# Designing a minibinder against an Oerskovia DUF3168 domain-containing protein

Target sequence: MTAADLHAATLALLRTIGTVTIHDGKVPPSPAGDAAGRTYPYAVLWPSAGFYPGTDADTLCEEPGDELTWPVQVTVAAGDPTWCLQAADLVRKKLNKARLTPRSGLLRQDEVSIPATLDPAVSPARWFIPLLFRTQSA

Starting binder: GSKRRRYRVTVNIELPNVSAEEQRRIAAMARRRVREAVREASRSELRKALKKVKQELLKEIATSLAHSGIVGIDIRLEEVSN

Every structure and binding outcome here is a computed prediction, with no experimental measurement behind it.

## Helix 2 and its surroundings

Problem: The binder's Lys54, on helix 2, forms a salt bridge with target Asp110. Is Lys54Arg predicted to bind more strongly than the starting design?

Solution: Yes, and this candidate becomes the current lead. The pose shifts, and arginine keeps the bridge while packing against target Arg134. Its broad guanidinium group may add enough contact to outweigh the neighbouring like charge.

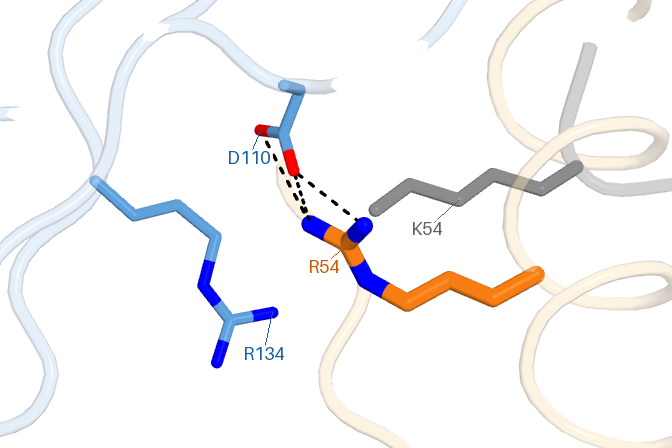
Lys54Arg beside target Asp110 and Arg134, with the old side chain gray, the new one orange and target residues blue. In every panel, a dashed line is a polar contact in that particular model; the discussion ignores those that don't recur across predictions.

Problem: Leu58, on the same helix, rests against target Asp110, Val112 and Leu132. Would Leu58Val be worth keeping?

Solution: No, predicted binding declines. Valine reaches only Leu132, so it is probably too short for this largely hydrophobic patch.

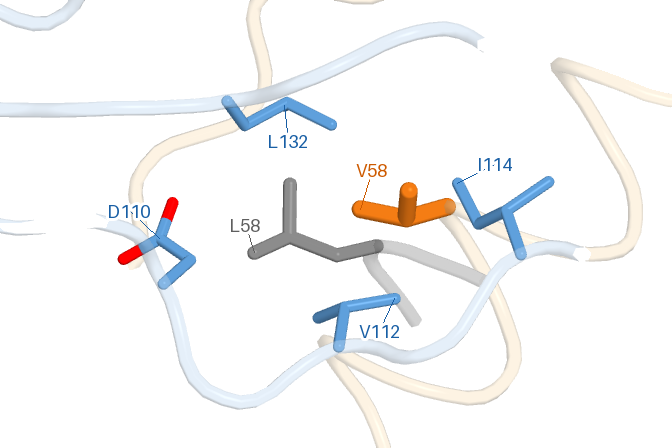
Leu58Val with target Asp110, Val112, Ile114 and Leu132.

Problem: If Leu58Pro replaced that same packing leucine, would the complex be more or less stable?

Solution: Much less stable, by prediction, and no reliable binding arrangement emerges. Proline lacks a backbone amide hydrogen and likely disrupts the helix.

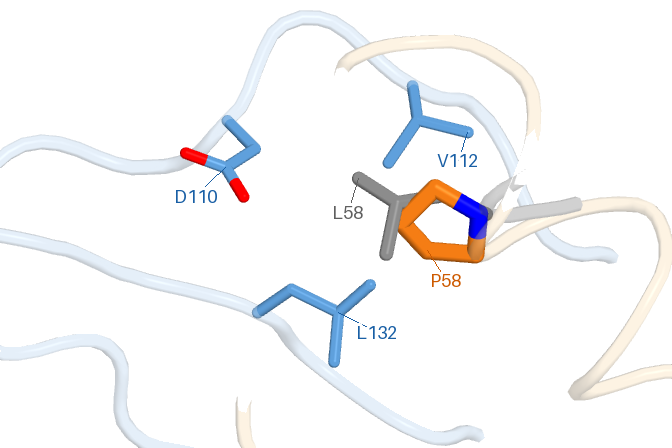
Leu58Pro with target Asp110, Val112 and Leu132.

Problem: The binder's Arg8, on strand 1, pairs with target Asp56, and its Gln55, on helix 2, touches target Glu111. How does binding shift with Arg8Tyr+Gln55Lys?

Solution: The prediction shifts downward. Lys55 forms a salt bridge with Glu111 and touches target Val112, but Tyr8 finds no lasting partner and the pose moves. Losing the Asp56 bridge may matter, though the mutations cannot be judged separately.

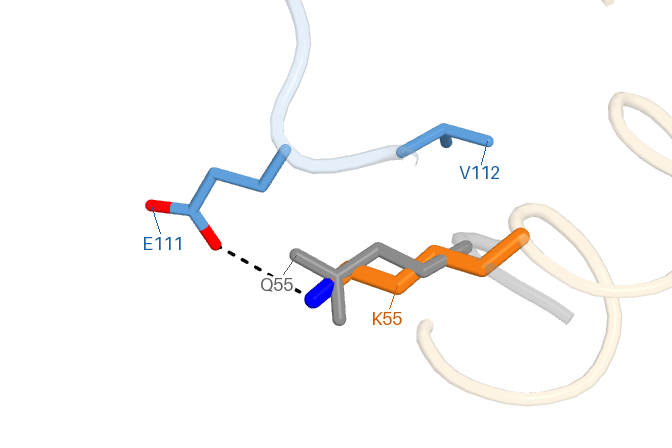
Gln55Lys with target Glu111 and Val112.

## Strand 1, the loop and the helix 2 face

Problem: The binder's Asn12, on strand 1, lies against target Phe51, and its loop residue Ile70 against target Ser48, Val72 and Gln73. Is Asn12Glu+Ile70Gly tolerated without loss of affinity?

Solution: Yes, predicted affinity even improves greatly, making this the current lead. Glu12 stays on Phe51, Gly70 only grazes the target, and the binder's Arg47 gains contact with target Asp58 and Leu60. A less bulky, more flexible loop may let the binder settle, but neither mutation can take sole credit.

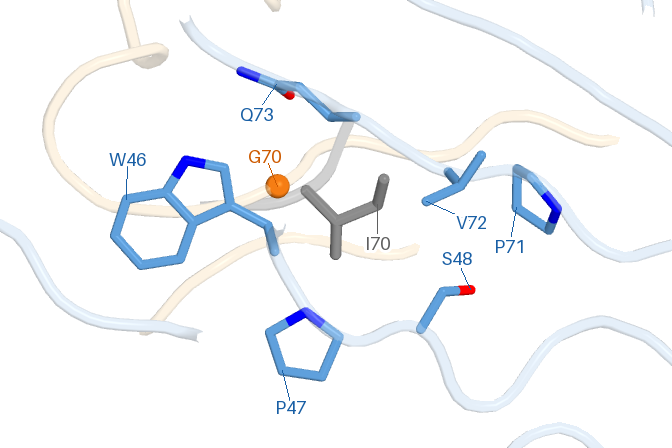
Ile70Gly with target Trp46, Ser48, Val72 and Gln73.

Problem: The binder's Glu14, on strand 1, hydrogen-bonds to target Ser48 and the Ala49 backbone, and lies against target Phe51. How would Glu14Asp fare against the current lead?

Solution: Likely far worse, and the model cannot place the binder confidently. Aspartate keeps the charge but is one methylene shorter, suggesting that reach matters.

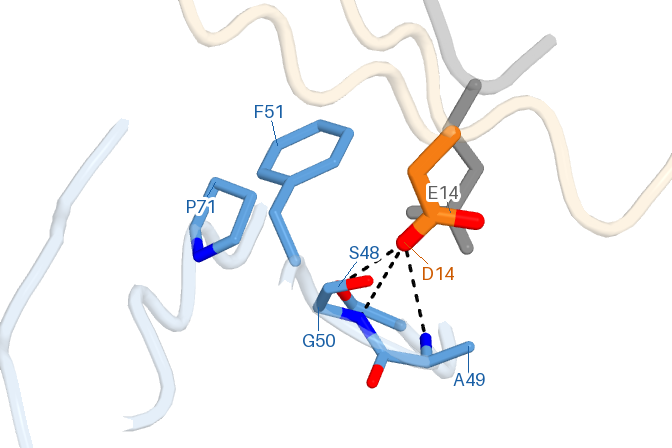
Glu14Asp with target Ser48, Ala49 and Phe51.

Problem: Besides Glu14's hold on that target loop, the binder's Arg47, on helix 2, forms a salt bridge with target Asp58 and touches Leu60. Is Glu14Arg+Arg47Lys a stronger binder?

Solution: No, it is predicted to be far weaker, with no dependable pose. Arginine cannot accept hydrogen bonds as glutamate does, but this pair alone cannot assign blame.

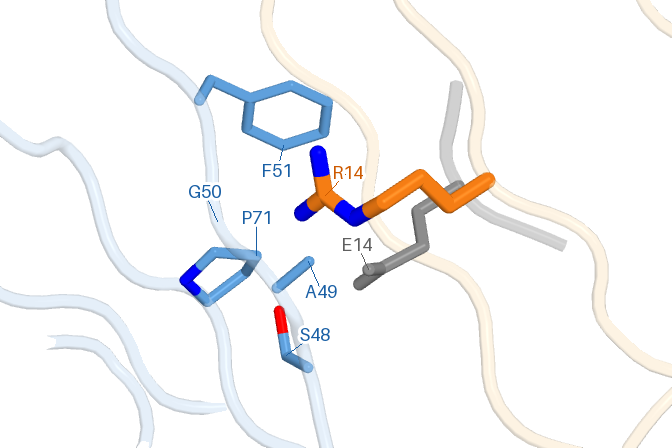
Glu14Arg, laid onto the earlier design's pose, with target Ser48, Ala49 and Phe51.

Problem: Would Glu14Ala, changing the same partner of target Ser48 and Ala49, be worth adopting?

Solution: No, predicted binding falls steeply and the placement is again uncertain. A methyl group cannot supply the hydrogen bonds that appear to anchor this strand.

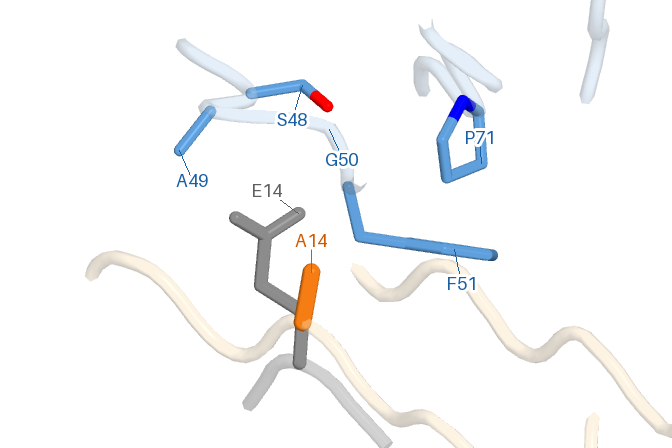
Glu14Ala with target Ser48, Ala49 and Phe51.

Problem: The binder's Glu12 leans on target Phe51. Would Glu12Pro make the complex more or less stable?

Solution: It is predicted to be about equally stable, so the lead stands. Proline also meets Phe51, suggesting that charge is dispensable here. New contacts from the binder's Pro16 to target Trp46 and Pro47 may offset the loss of Arg47's salt bridge.

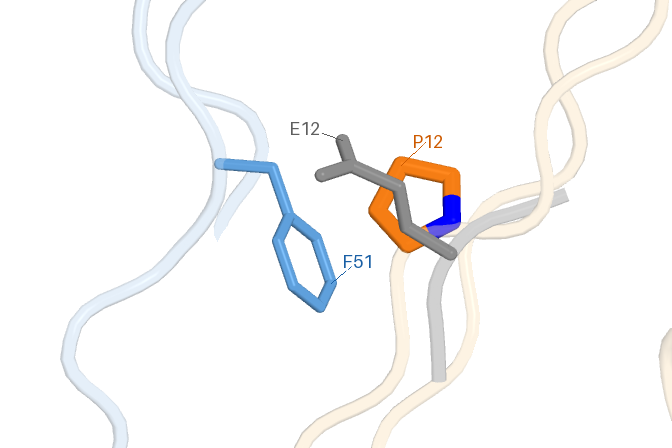
Glu12Pro with target Phe51.

Problem: The binder's Arg47 engages target Asp58 and Leu60. How does binding shift with Arg47Leu?

Solution: Downward, in the prediction. Leucine holds on to neither residue, presumably because it lacks both the charge and the length.

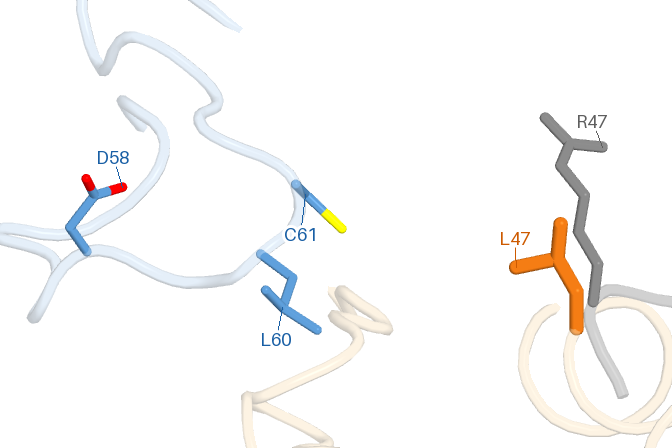
Arg47Leu with target Asp58, Leu60 and Cys61.

Problem: The binder's Arg54 bridges to target Asp110 and lies against target Arg134. Is the reversion Arg54Lys tolerated?

Solution: No, much predicted affinity is lost. In this setting lysine misses Asp110 yet remains near the positive Arg134, apparently keeping the repulsion without the compensation. Arg47's bridge also disappears.

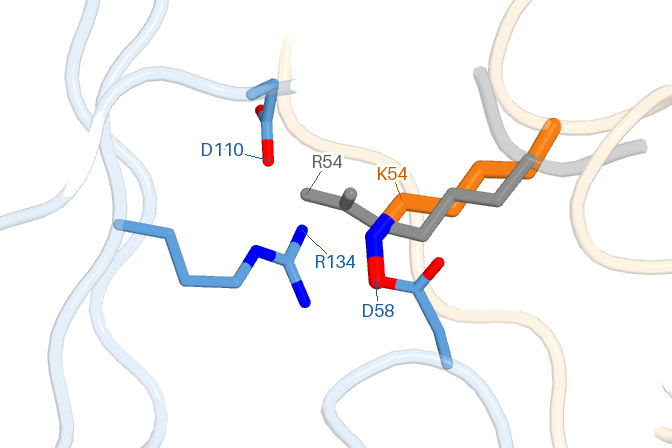
Arg54Lys with target Asp58, Asp110 and Arg134.

Problem: Glu14 contacts target Ser48, Ala49 and Phe51. How would a binder carrying Glu14Ser fare?

Solution: Likely far worse than the current lead. Serine makes no persistent target contact. Its hydroxyl can hydrogen-bond, but probably sits too far away.

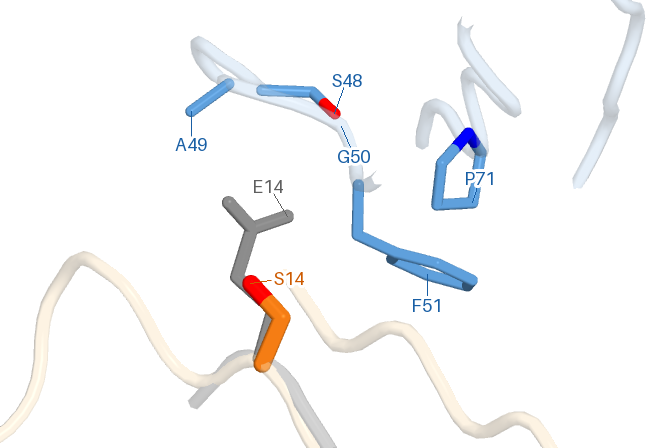
Glu14Ser with target Ser48, Ala49 and Phe51.

Problem: In the current lead, the binder's Leu58 touches target Asp110 and Leu132. Is Leu58Met a stronger binder?

Solution: No, it is predicted to be far weaker. Methionine touches the same residues, so local contacts do not explain the drop, although Arg47 loses its partners. Leucine's branched shape may seat the helix better.

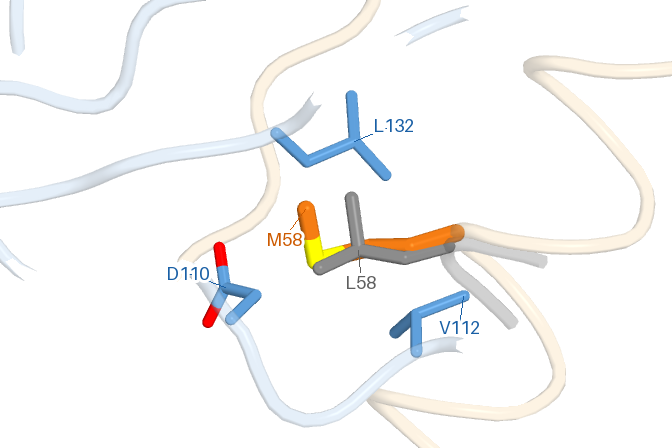
Leu58Met with target Asp110, Val112 and Leu132.

Problem: Would Glu14Arg alone, replacing the hydrogen-bond partner of target Ser48 and Ala49, be worth keeping?

Solution: No, predicted binding declines sharply, with no trustworthy pose. This mutation suffices to account for the earlier double candidate's result, leaving the effect of Arg47Lys unknown. The site seems to need glutamate's length and acceptor oxygens together.

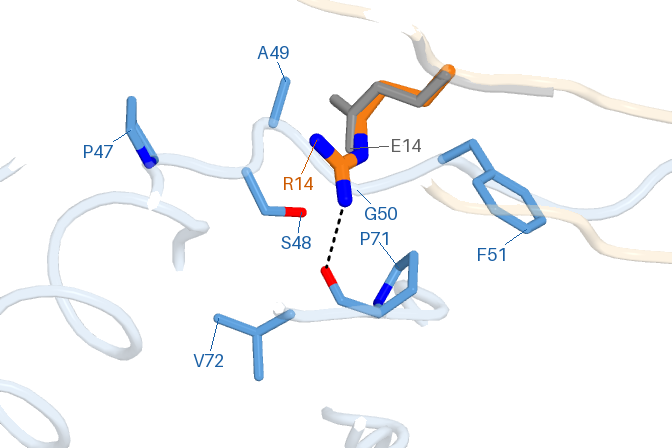
Glu14Arg with target Ser48, Ala49, Phe51 and Pro71.

## Strand 2 and the neighbouring helix

Problem: The binder's Gly72, on strand 2, just brushes target Phe51 and Pro71. Would Gly72Tyr make the complex more or less stable?

Solution: Far less stable, as modelled. Tyrosine packs widely and hydrogen-bonds to the target backbone at Trp46, Pro47 and Gln73. However, the pose shifts and Arg47 disengages, so the ring probably wins its contacts by displacing the binder.

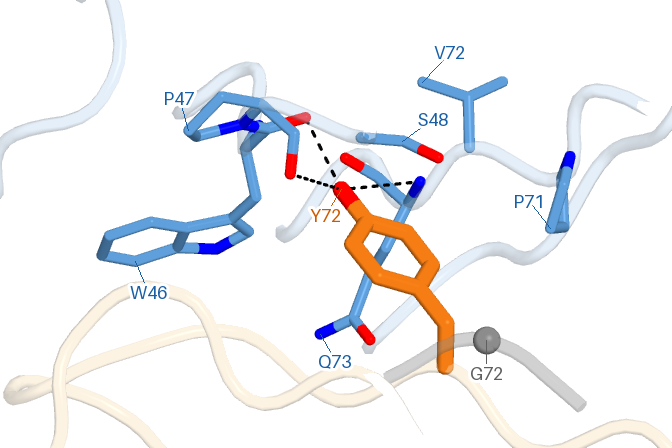
Gly72Tyr with target Trp46, Pro47, Ser48, Pro71 and Gln73.

Problem: Leu77, on the binder's strand 2, shares a backbone hydrogen bond with target Asp58. How does binding shift with Leu77Val?

Solution: The predicted shift is downward. The backbone bond survives, so the contacts offer no explanation. The smaller side chain might support the binder's own fold less well.

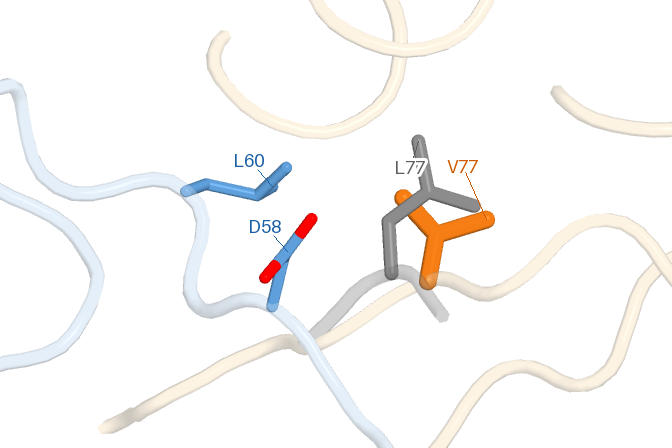
Leu77Val with target Asp58 and Leu60.

Problem: The binder's Arg76, on strand 2, lies along target Pro53, Ala57 and Thr59. Is Arg76Phe tolerated?

Solution: No, predicted affinity drops greatly. The ring trades Ala57 for target Phe51 and keeps the other contacts. A flexible, positive side chain may better suit this acidic target loop, though no salt bridge is seen from Arg76.

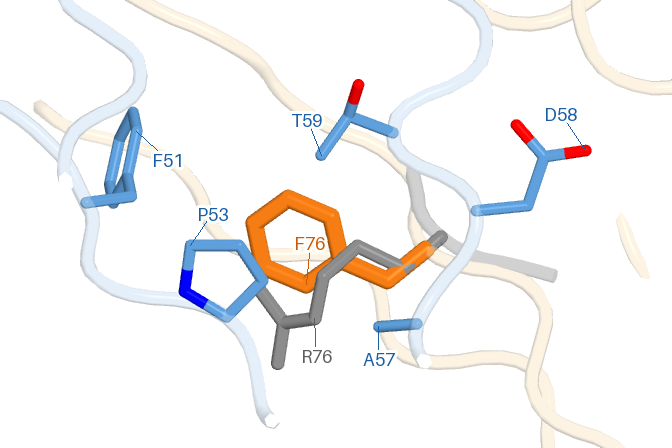
Arg76Phe with target Phe51, Pro53, Ala57 and Thr59.

Problem: The binder's Gln55, on helix 2, touches target Glu111 and Val112. How would Gln55Leu fare?

Solution: Likely better, and it becomes the current lead. Leucine keeps those contacts and adds target Asp110. It plausibly covers Val112 and the nonpolar portions of the acidic residues better, and it favors helices.

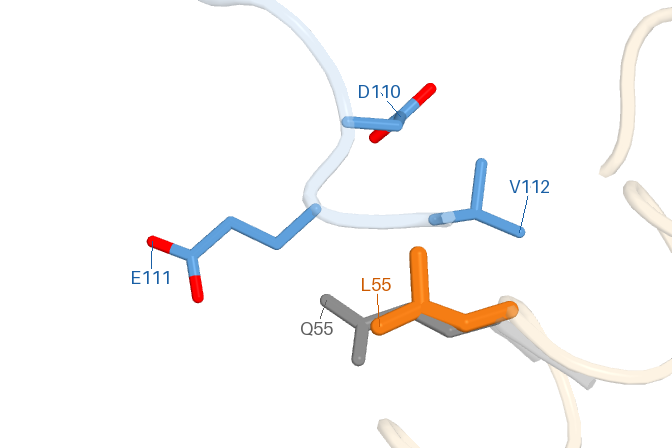
Gln55Leu with target Asp110, Glu111 and Val112.

Problem: The binder's Asp74, on strand 2, rests on target Phe51. Is Asp74Arg a stronger binder?

Solution: No, it is predicted to be weaker. Arginine adds hydrogen bonds to target Thr69 and the Tyr52 backbone, but the binder loses Arg47's salt bridge and some packing on target Leu60. Those losses may outweigh the gains.

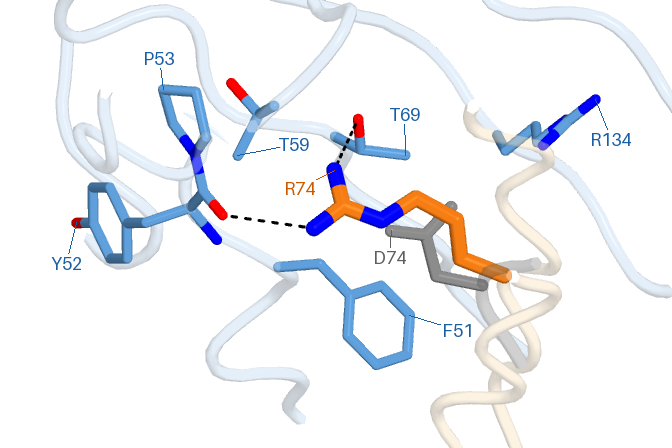
Asp74Arg with target Phe51, Tyr52, Thr69 and Arg134.

## The interface as a whole

The best design carries Asn12Glu+Lys54Arg+Gln55Leu+Ile70Gly. It is predicted to bind far better than the starting design, with a confidently modelled interface.

Final binder: GSKRRRYRVTVEIELPNVSAEEQRRIAAMARRRVREAVREASRSELRKALKKVRLELLKEIATSLAHSGGVGIDIRLEEVSN

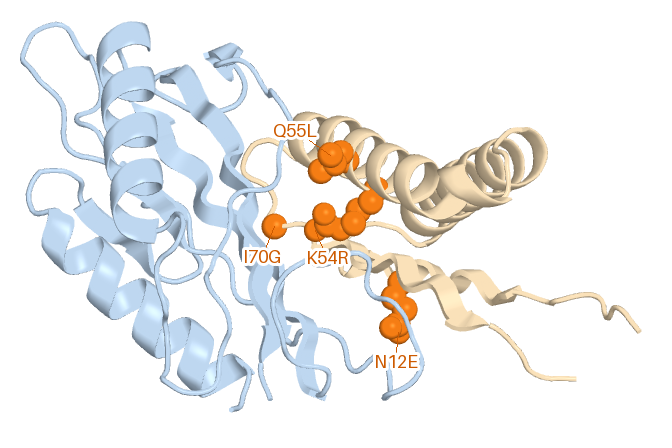
The final complex, with the target pale blue, the binder pale orange and side chains that differ from the start as orange spheres.

On the binder's strand 1, the predictions favor glutamate at position 14, reaching target Ser48 and Ala49; aspartate, alanine, serine and arginine all fare far worse. Position 12, against target Phe51, accepts either glutamate or proline.

On helix 2, they favor arginine at 47 for target Asp58 and Leu60, and arginine at 54 for target Asp110. Leucine suits both 55, against target Val112, and 58, against target Leu132. At 58, avoid valine and especially methionine or proline.

In the loop and strand 2, they favor keeping Gly72, Asp74, Arg76 and Leu77, along with Gly70, which was tested only together with Glu12. Avoid tyrosine at 72, phenylalanine at 76 and arginine at 74: new contacts made from this strand can come with weaker predicted binding overall.